# Reshaping a minibinder for a MarR family regulator

The starting design is a 92-residue minibinder that rests two helices against a MarR family transcriptional regulator from Phenylobacterium.

Target: MAPRDPDLIAFFTDISIIEQLVRTLMERRLPTGLSMAGFGLINHMVRTGQETASPGALARALQVTRGAITGVLHKLTAEGFVTLEPDPRDGRGKKVRLTPQGLAVREAALAGMAPLVAEFEARMDLDAIRRAHPVLRSIREDLDHRRES

Starting binder: MSSEEERQDQLRAFAPIFRKALEEFQRIEDAYLGVNEQAFQEEVAELYEFYKFPTFFLLLFLPSPEEFEEFLEEYDLDPELAERLLEYFAQQ

Here is the predicted structure of the unmutated complex.
């Protein structure tokens, strides 16, 4: 492999490490039976106003593999947080439907994470975060643009 | 901090992340490999989605097999388990 700019590699390395550390802290505070991936799927459906969605559309929206979505959906179905129904417009496909239990577990997850947010606010240098955030936003926007091309 | 000092600091931070990935993979193998192929593939795909970026960046820091093997030895990580994990990740 050809040499890379060490500063560029280190920058994205820390983003990856930080993401993993935050995920670990958040997962500890999720309700029993809900993974971070499961929360993300339910939250996406609520945020976009979707009562139902296809697994393929969810995989694309969440930018994950088909196998990962299938695994997440099996676990959510087993807990009763979603149901899988035949898609009337696609005889071989399924539709994912959010249940009242899925809505409730999302609310429990949000409530359980509130103390973590308060801890971040108390311990982190918020002025430094505000200064850094525009750089991260710019990178995110550029990468989103390239994904569509 | 020099570029090499930064690299070593980040490798030190990666070691517990990669160890946890290996431990989860071992549990997935123990539970499903040779027993329920569909469940095994679903669990490996979920593991991949969780660890893919830190693993990718770790491998950029350790581009040669010799460097990777030295990392595994330094942090007491199972080389055969690591090799199998990376083979499955490459299939995703």
């Amino acid at each position: 492999m050809a040499p890379r700019d060490p500063d560029l590699i280190a920058f994205f390395t820390d983003i990856s490490i930080i993401e993993q550390l935050v995920r670990t802290l958040m997962e500890r505070r999720l309700p029993t039976g809900l993974s971070m991936a499961g929360f993300g799927l339910i939250n996406h459906m609520v945020r976009t106003g979707q009562e139902t969605a296809s697994p393929g559309a969810l995989a694309r929206a969440l930018q994950v593999t088909r196998g990962a979505i299938t695994g997440v959906l099996h676990k959510l179905t087993a807990e009763g947080f979603v149901t899988l129904e035949p898609d009337p417009r696609d005889g071989r496909g399924k539709k994912v439907r959010l249940t009242p239990q899925g809505l409730a577990v999302r609310e429990a997850a949000l409530a359980g994470m509130a103390p973590l947010v308060a801890e971040f606010e108390a311990r982190m240098d918020l002025d430094a975060i505000r200064r850094a955030h525009p750089v991260l936003r710019s990178i995110r926007e550029d990468l989103d643009h390239r994904r569509e091309s | 901090m020099s570029s090499e000092e930064e690299r070593q600091d980040q490798l030190r931070a990666f070691a517990p992340i990669f160890r946890k990935a290996l431990e989860e993979f071992q549990r997935i193998e123990d539970a499903y490999l040779g027993v329920n192929e569909q469940a095994f593939q679903e669990e490996v795909a979920e593991l991949y989605e969780f660890y893919k970026f830190p693993t990718f960046f770790l491998l950029l820091f350790l581009p040669s097999p010799e460097e990777f093997e030295e990392f595994l030895e330094e942090y007491d990580l199972d080389p055969e388990l690591a090799e199998r994990l990376l083979e499955y990740f490459a299939q995703q």

The binder's first helix lies along the target's N-terminal helix, around Thr13 and Ile17. Its second helix touches that stretch too, and presents several glutamates to a patch running from target Val64 to Lys75.

All structures and outcomes here are computed predictions, untested by experiment. Each mutant is built on and compared with the baseline, the best design so far.

## p.Glu42Thr

Is p.Glu42Thr predicted to weaken or strengthen association with the target?

Result: Weaken it.

In the second helix, binder Glu42 lies against target Thr70 and Gly71 and hydrogen-bonds to His74. Threonine may be too short to do the same, but the modelled arrangement is too uncertain to tell. Glu42 stays.

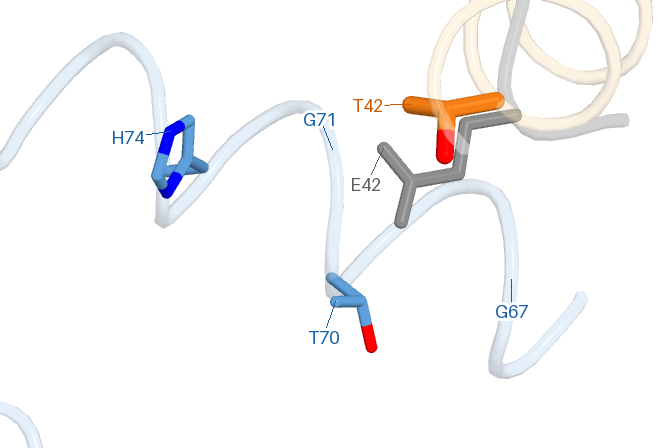
Replacement p.Glu42Thr, with the old side chain gray, the new one orange, and target Gly67, Thr70, Gly71 and His74 blue. In every panel, a dashed line is a polar contact in that particular model; the text follows the consensus of the predictions, so the two can differ.

## p.Lys52Leu

Is p.Lys52Leu a gain, a loss or neutral for binding?

Result: A predicted loss.

Binder Lys52 only grazes target Gln63, and the leucine cannot be placed reliably, so the contacts leave this loss unexplained. The baseline keeps lysine.

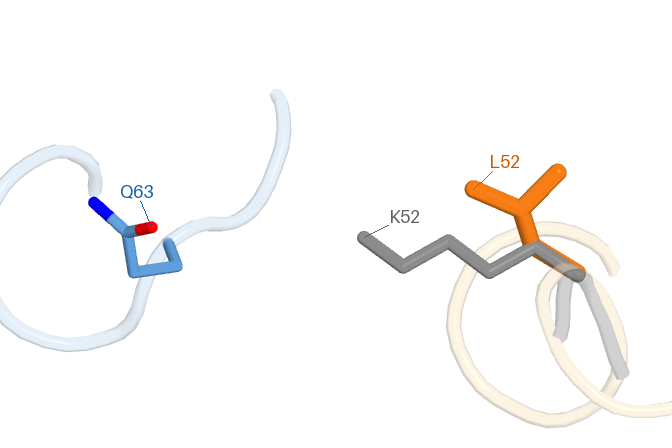
Replacement p.Lys52Leu beside target Gln63.

## p.Phe14Met and p.Phe57Met

Together, are p.Phe14Met and p.Phe57Met affinity-enhancing, affinity-reducing or affinity-neutral?

Result: Strongly affinity-enhancing, as modelled.

In the first helix, Met14 keeps the ring's contacts with target Thr13 and Ile17. In the second, Met57 retains target Phe12 and Thr13 but leaves Ser16. Binder Phe53 now settles against target Ile15 and Ser16, and binder Glu46 hydrogen-bonds to the backbone of target Val72.

Flexible methionines may let the helices seat better, though neither replacement can be credited alone. Both enter the baseline.

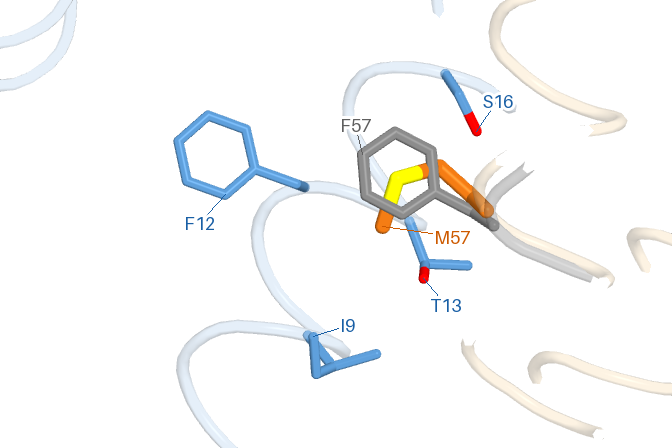
Replacement p.Phe57Met with target Ile9, Phe12, Thr13 and Ser16.

## p.Phe53Glu

How would p.Phe53Glu change the interaction with the target?

Result: It would be expected to weaken it.

The mutant trades ring packing against target Ile15 and Ser16 for a salt bridge to Arg23. Binder Phe50 gains target Met36, but binder Ile17 and Glu46 lose target Ile17 and Val72, respectively. The charge pair apparently cannot repay the lost packing, and Phe53 remains.

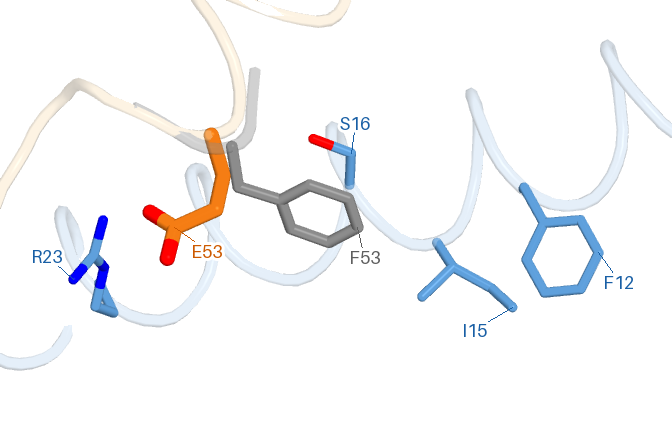
Replacement p.Phe53Glu with target Phe12, Ile15, Ser16 and Arg23.

## p.Phe61Gln

Does p.Phe61Gln hurt or help binding?

Result: It is predicted to help greatly.

Late in the second helix, Gln61 preserves phenylalanine's contact with target Ile9 and adds a hydrogen bond to Thr13. An amide probably suits this spot, where a hydroxyl sits beside a nonpolar side chain. Gln61 joins the baseline.

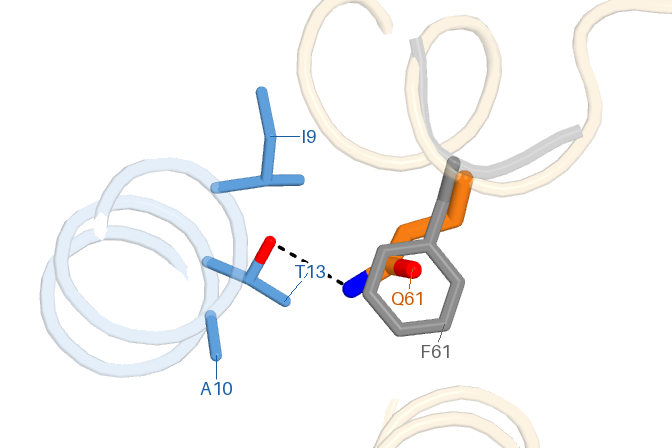
Replacement p.Phe61Gln with target Ile9, Ala10 and Thr13.

## p.Tyr51Phe and p.Phe53Asp

Can p.Tyr51Phe with p.Phe53Asp be regarded as beneficial for engaging the target?

Result: No, the pair is predicted to be highly detrimental.

Phe51 touches target Gln20 as tyrosine does, but Asp53 loses target Ile15 and scarcely reaches Ser16. Binder Glu42 also loses its bond to target His74, and binder Glu46 its packing against target Gly71 and Val72.

Given the earlier glutamate mutant, Asp53 is the likelier cause, although it is not tested alone. Neither replacement is kept.

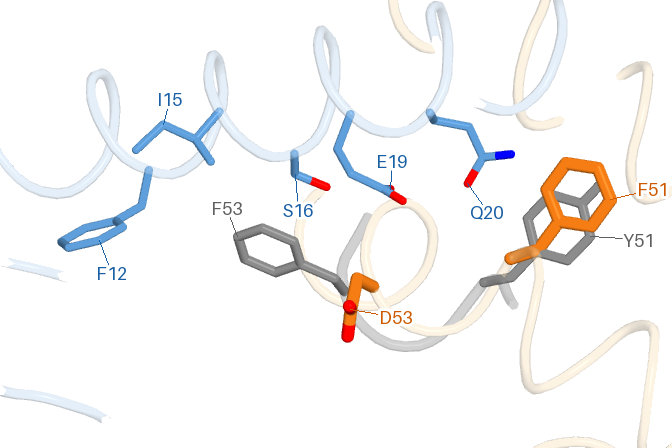
Replacements p.Tyr51Phe and p.Phe53Asp with target Phe12, Ile15, Ser16, Glu19 and Gln20.

## p.Glu46Asp

Does p.Glu46Asp weaken or strengthen the modelled association?

Result: It weakens it.

Binder Glu46 fits against target Ala68, Gly71 and Val72, bonds to the Val72 backbone and forms a salt bridge with Lys75. Aspartate, one carbon shorter, merely brushes target Ala37, Val72 and Lys75. Reach seems to matter beyond charge, and a new backbone hydrogen bond from binder Phe50 to target Arg23 does not compensate. Glu46 stays.

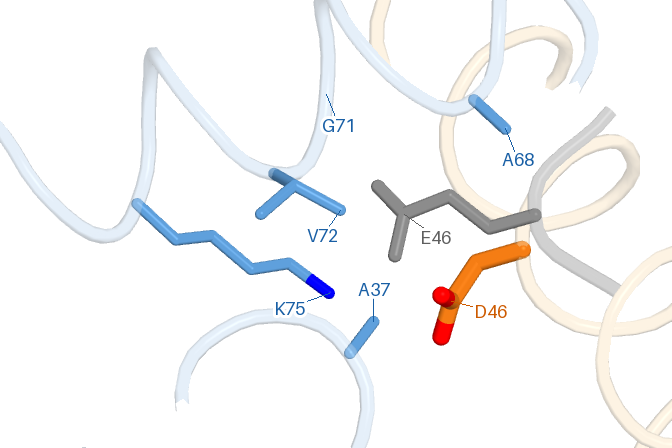
Replacement p.Glu46Asp with target Ala37, Ala68, Gly71, Val72 and Lys75.

## p.Phe50Lys

Does p.Phe50Lys count as a gain, a loss or neutral for binding?

Result: A computed gain.

Lys50 gives up the ring's packing against target Gln20 but keeps its backbone hydrogen bond there and its contact with Arg23. It adds a salt bridge to target Glu27, while binder Lys20 gains a hydrogen bond to target Thr24. A long, positive side chain plausibly suits this polar surface, and it is carried forward.

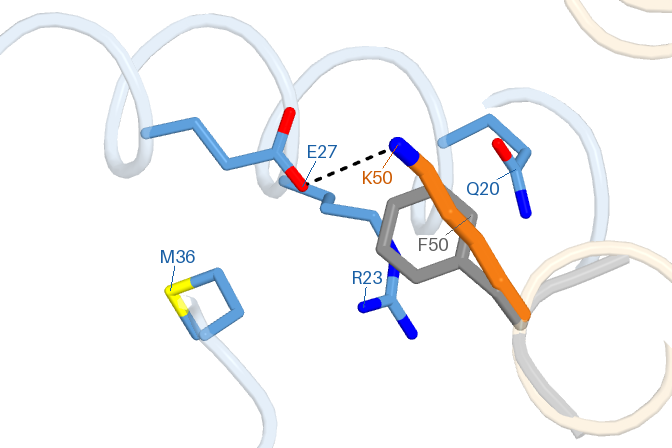
Replacement p.Phe50Lys with target Gln20, Arg23, Glu27 and Met36.

## p.Glu6Ile and p.Ala21Met

Is combining p.Glu6Ile and p.Ala21Met affinity-enhancing, affinity-reducing or affinity-neutral?

Result: About affinity-neutral in the prediction.

In the first helix, Ile6 removes a negative charge near target Asp14 but only skims Ala10. Position 21 makes no lasting target contact as either residue. Binder Gln10 picks up target Ile17 without evident benefit, and the baseline is unchanged.

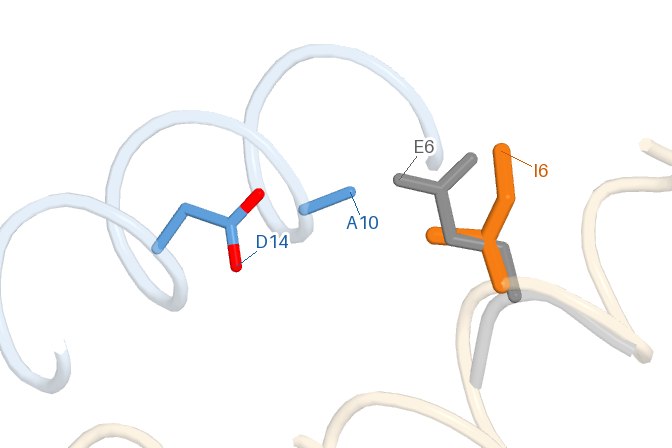
Replacement p.Glu6Ile with target Ala10 and Asp14.

## p.Met14Asn and p.Glu43Gln

How would p.Met14Asn with p.Glu43Gln change the interaction?

Result: They are predicted to weaken it.

Asn14 keeps target Ile17 but loses Thr13, which also loses its hydrogen bond to binder Gln61. Gln43 turns a salt bridge with target Lys75 into a hydrogen bond. Reduced packing, lost charge pairing or both could be responsible. Both replacements are dropped.

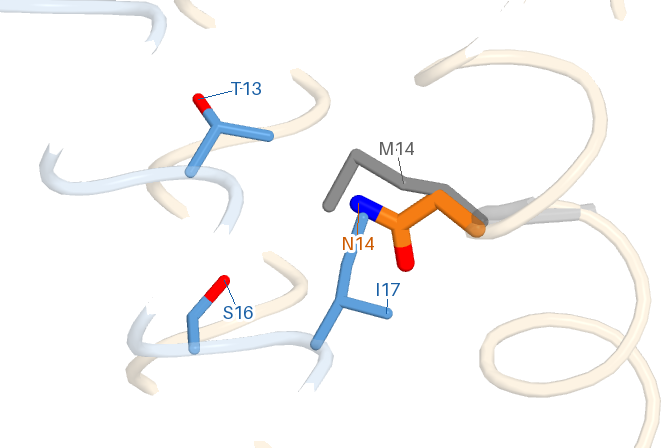
Replacement p.Met14Asn with target Thr13, Ser16 and Ile17.

## p.Pro54Ala

Is p.Pro54Ala expected to hurt or help binding?

Result: Neither, to any clear degree.

Binder Pro54 touches target Ser16 and Gln20, whereas alanine reaches only Gln20. Binder Met57 picks up Ser16, and the backbone of binder Leu60 bonds to target Arg4, perhaps balancing the loss. Proline remains.

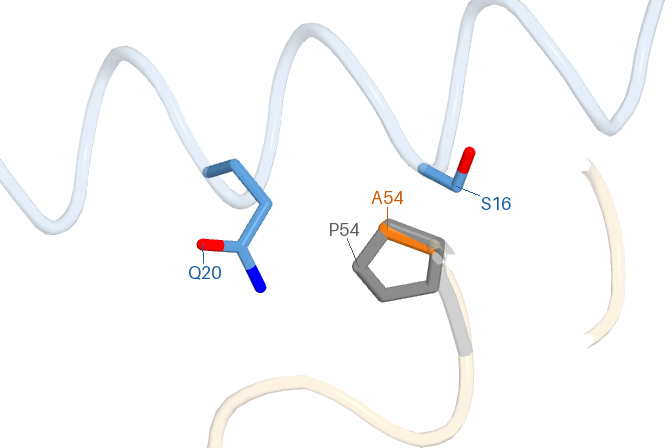
Replacement p.Pro54Ala with target Ser16 and Gln20.

## p.Met57His

Can p.Met57His be considered beneficial for target engagement?

Result: No, it is modelled as strongly detrimental.

In this baseline, Met57 nestles against target Ile9, Phe12 and Thr13. Histidine exchanges Ile9 for Ser16 and hydrogen-bonds to the Phe12 backbone, while binder Phe53 loses target Ile15 and Ser16. Those Phe53 contacts are also absent with the original Phe57, suggesting that a ring here crowds its neighbor out. Met57 stays.

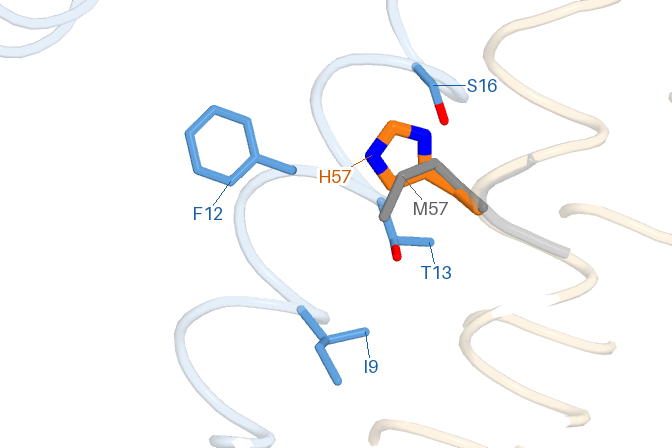
Replacement p.Met57His with target Ile9, Phe12, Thr13 and Ser16.

## p.Met57Thr

Does p.Met57Thr weaken or strengthen association?

Result: Neither, as predicted binding is about the same.

Threonine leaves target Ile9 and Phe12, keeps Thr13 and hydrogen-bonds to Ser16. Binder Leu60 and Pro63 gain contacts with target Arg4, while binder Glu49 and Pro54 lose target Ala68 and Ser16, respectively. Polarity seems tolerable here when Phe53 keeps its packing. The baseline retains methionine.

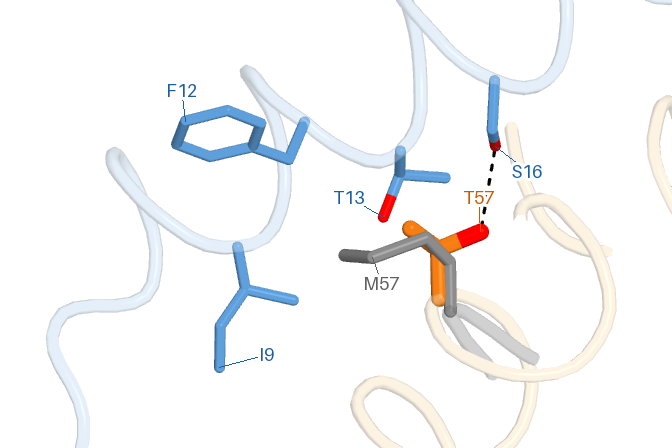
Replacement p.Met57Thr with target Ile9, Phe12, Thr13 and Ser16.

## p.Pro54Phe

Is p.Pro54Phe a gain, a loss or neutral for binding?

Result: Roughly neutral, as computed.

Like alanine, phenylalanine keeps target Gln20 and cedes Ser16 to binder Met57. Binder Ile17 gains target Leu21, but binder Lys20 loses its bond to target Thr24. The position appears forgiving of size, and Pro54 stays.

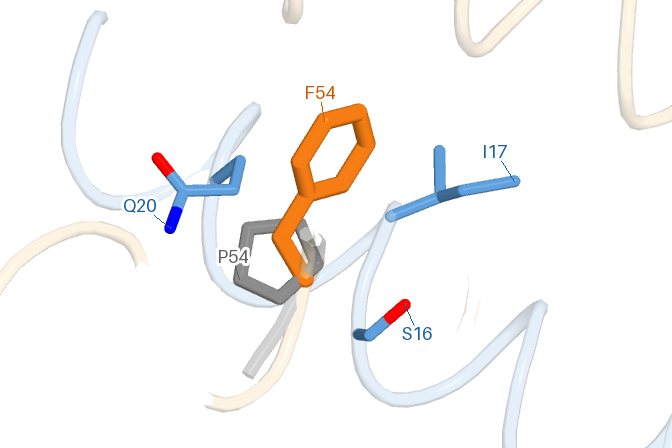
Replacement p.Pro54Phe with target Ser16, Ile17 and Gln20.

## p.Glu49Arg

Is p.Glu49Arg affinity-enhancing, affinity-reducing or affinity-neutral?

Result: Sharply affinity-reducing in the prediction.

Binder Glu49 rests against target Val64 and Ala68 and hydrogen-bonds to both backbone and side chain of Thr65, in a loop. Arginine keeps only Val64, probably because it cannot accept hydrogen bonds as a carboxylate does. Binder Glu46 also loses packing against target Gly71 and Val72. Glu49 is retained.

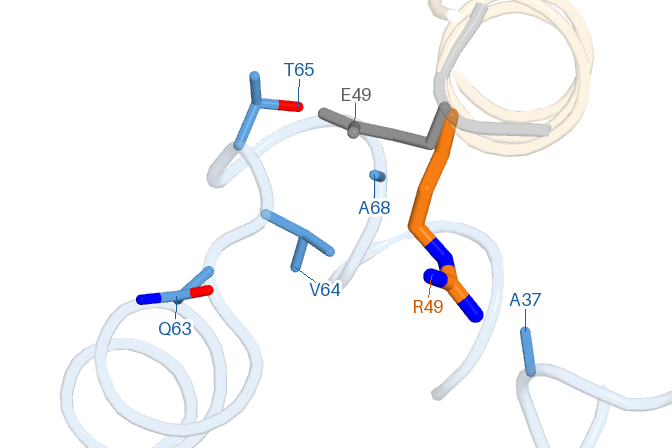
Replacement p.Glu49Arg with target Ala37, Gln63, Val64, Thr65 and Ala68.

## What this target wants

The best design carries p.Phe14Met, p.Phe50Lys, p.Phe57Met and p.Phe61Gln. It ranks far above the start, with a confidently predicted interface.

Final binder: MSSEEERQDQLRAMAPIFRKALEEFQRIEDAYLGVNEQAFQEEVAELYEKYKFPTFMLLLQLPSPEEFEEFLEEYDLDPELAERLLEYFAQQ

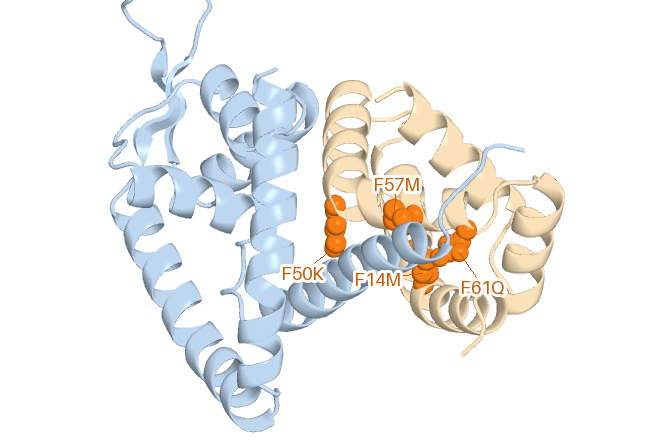
The final complex, with the target pale blue, the binder pale orange and side chains that differ from the start as orange spheres.

Along the target's N-terminal helix, the predictions favor nonpolar packing from binder Phe53 and the Met14 and Met57 pair, although threonine serves about as well at 57. They also favor matched polar partners: binder Gln61 for target Thr13, and binder Lys50 for target Glu27. Position 54 accepts proline, alanine or phenylalanine.

At the other patch, they favor glutamates at binder positions 42, 46 and 49, reaching target His74, Lys75 and Thr65, respectively. They argue against shortening 42 or 46, reversing the charge at 49, and placing leucine at 52, an acid at 53 or histidine at 57.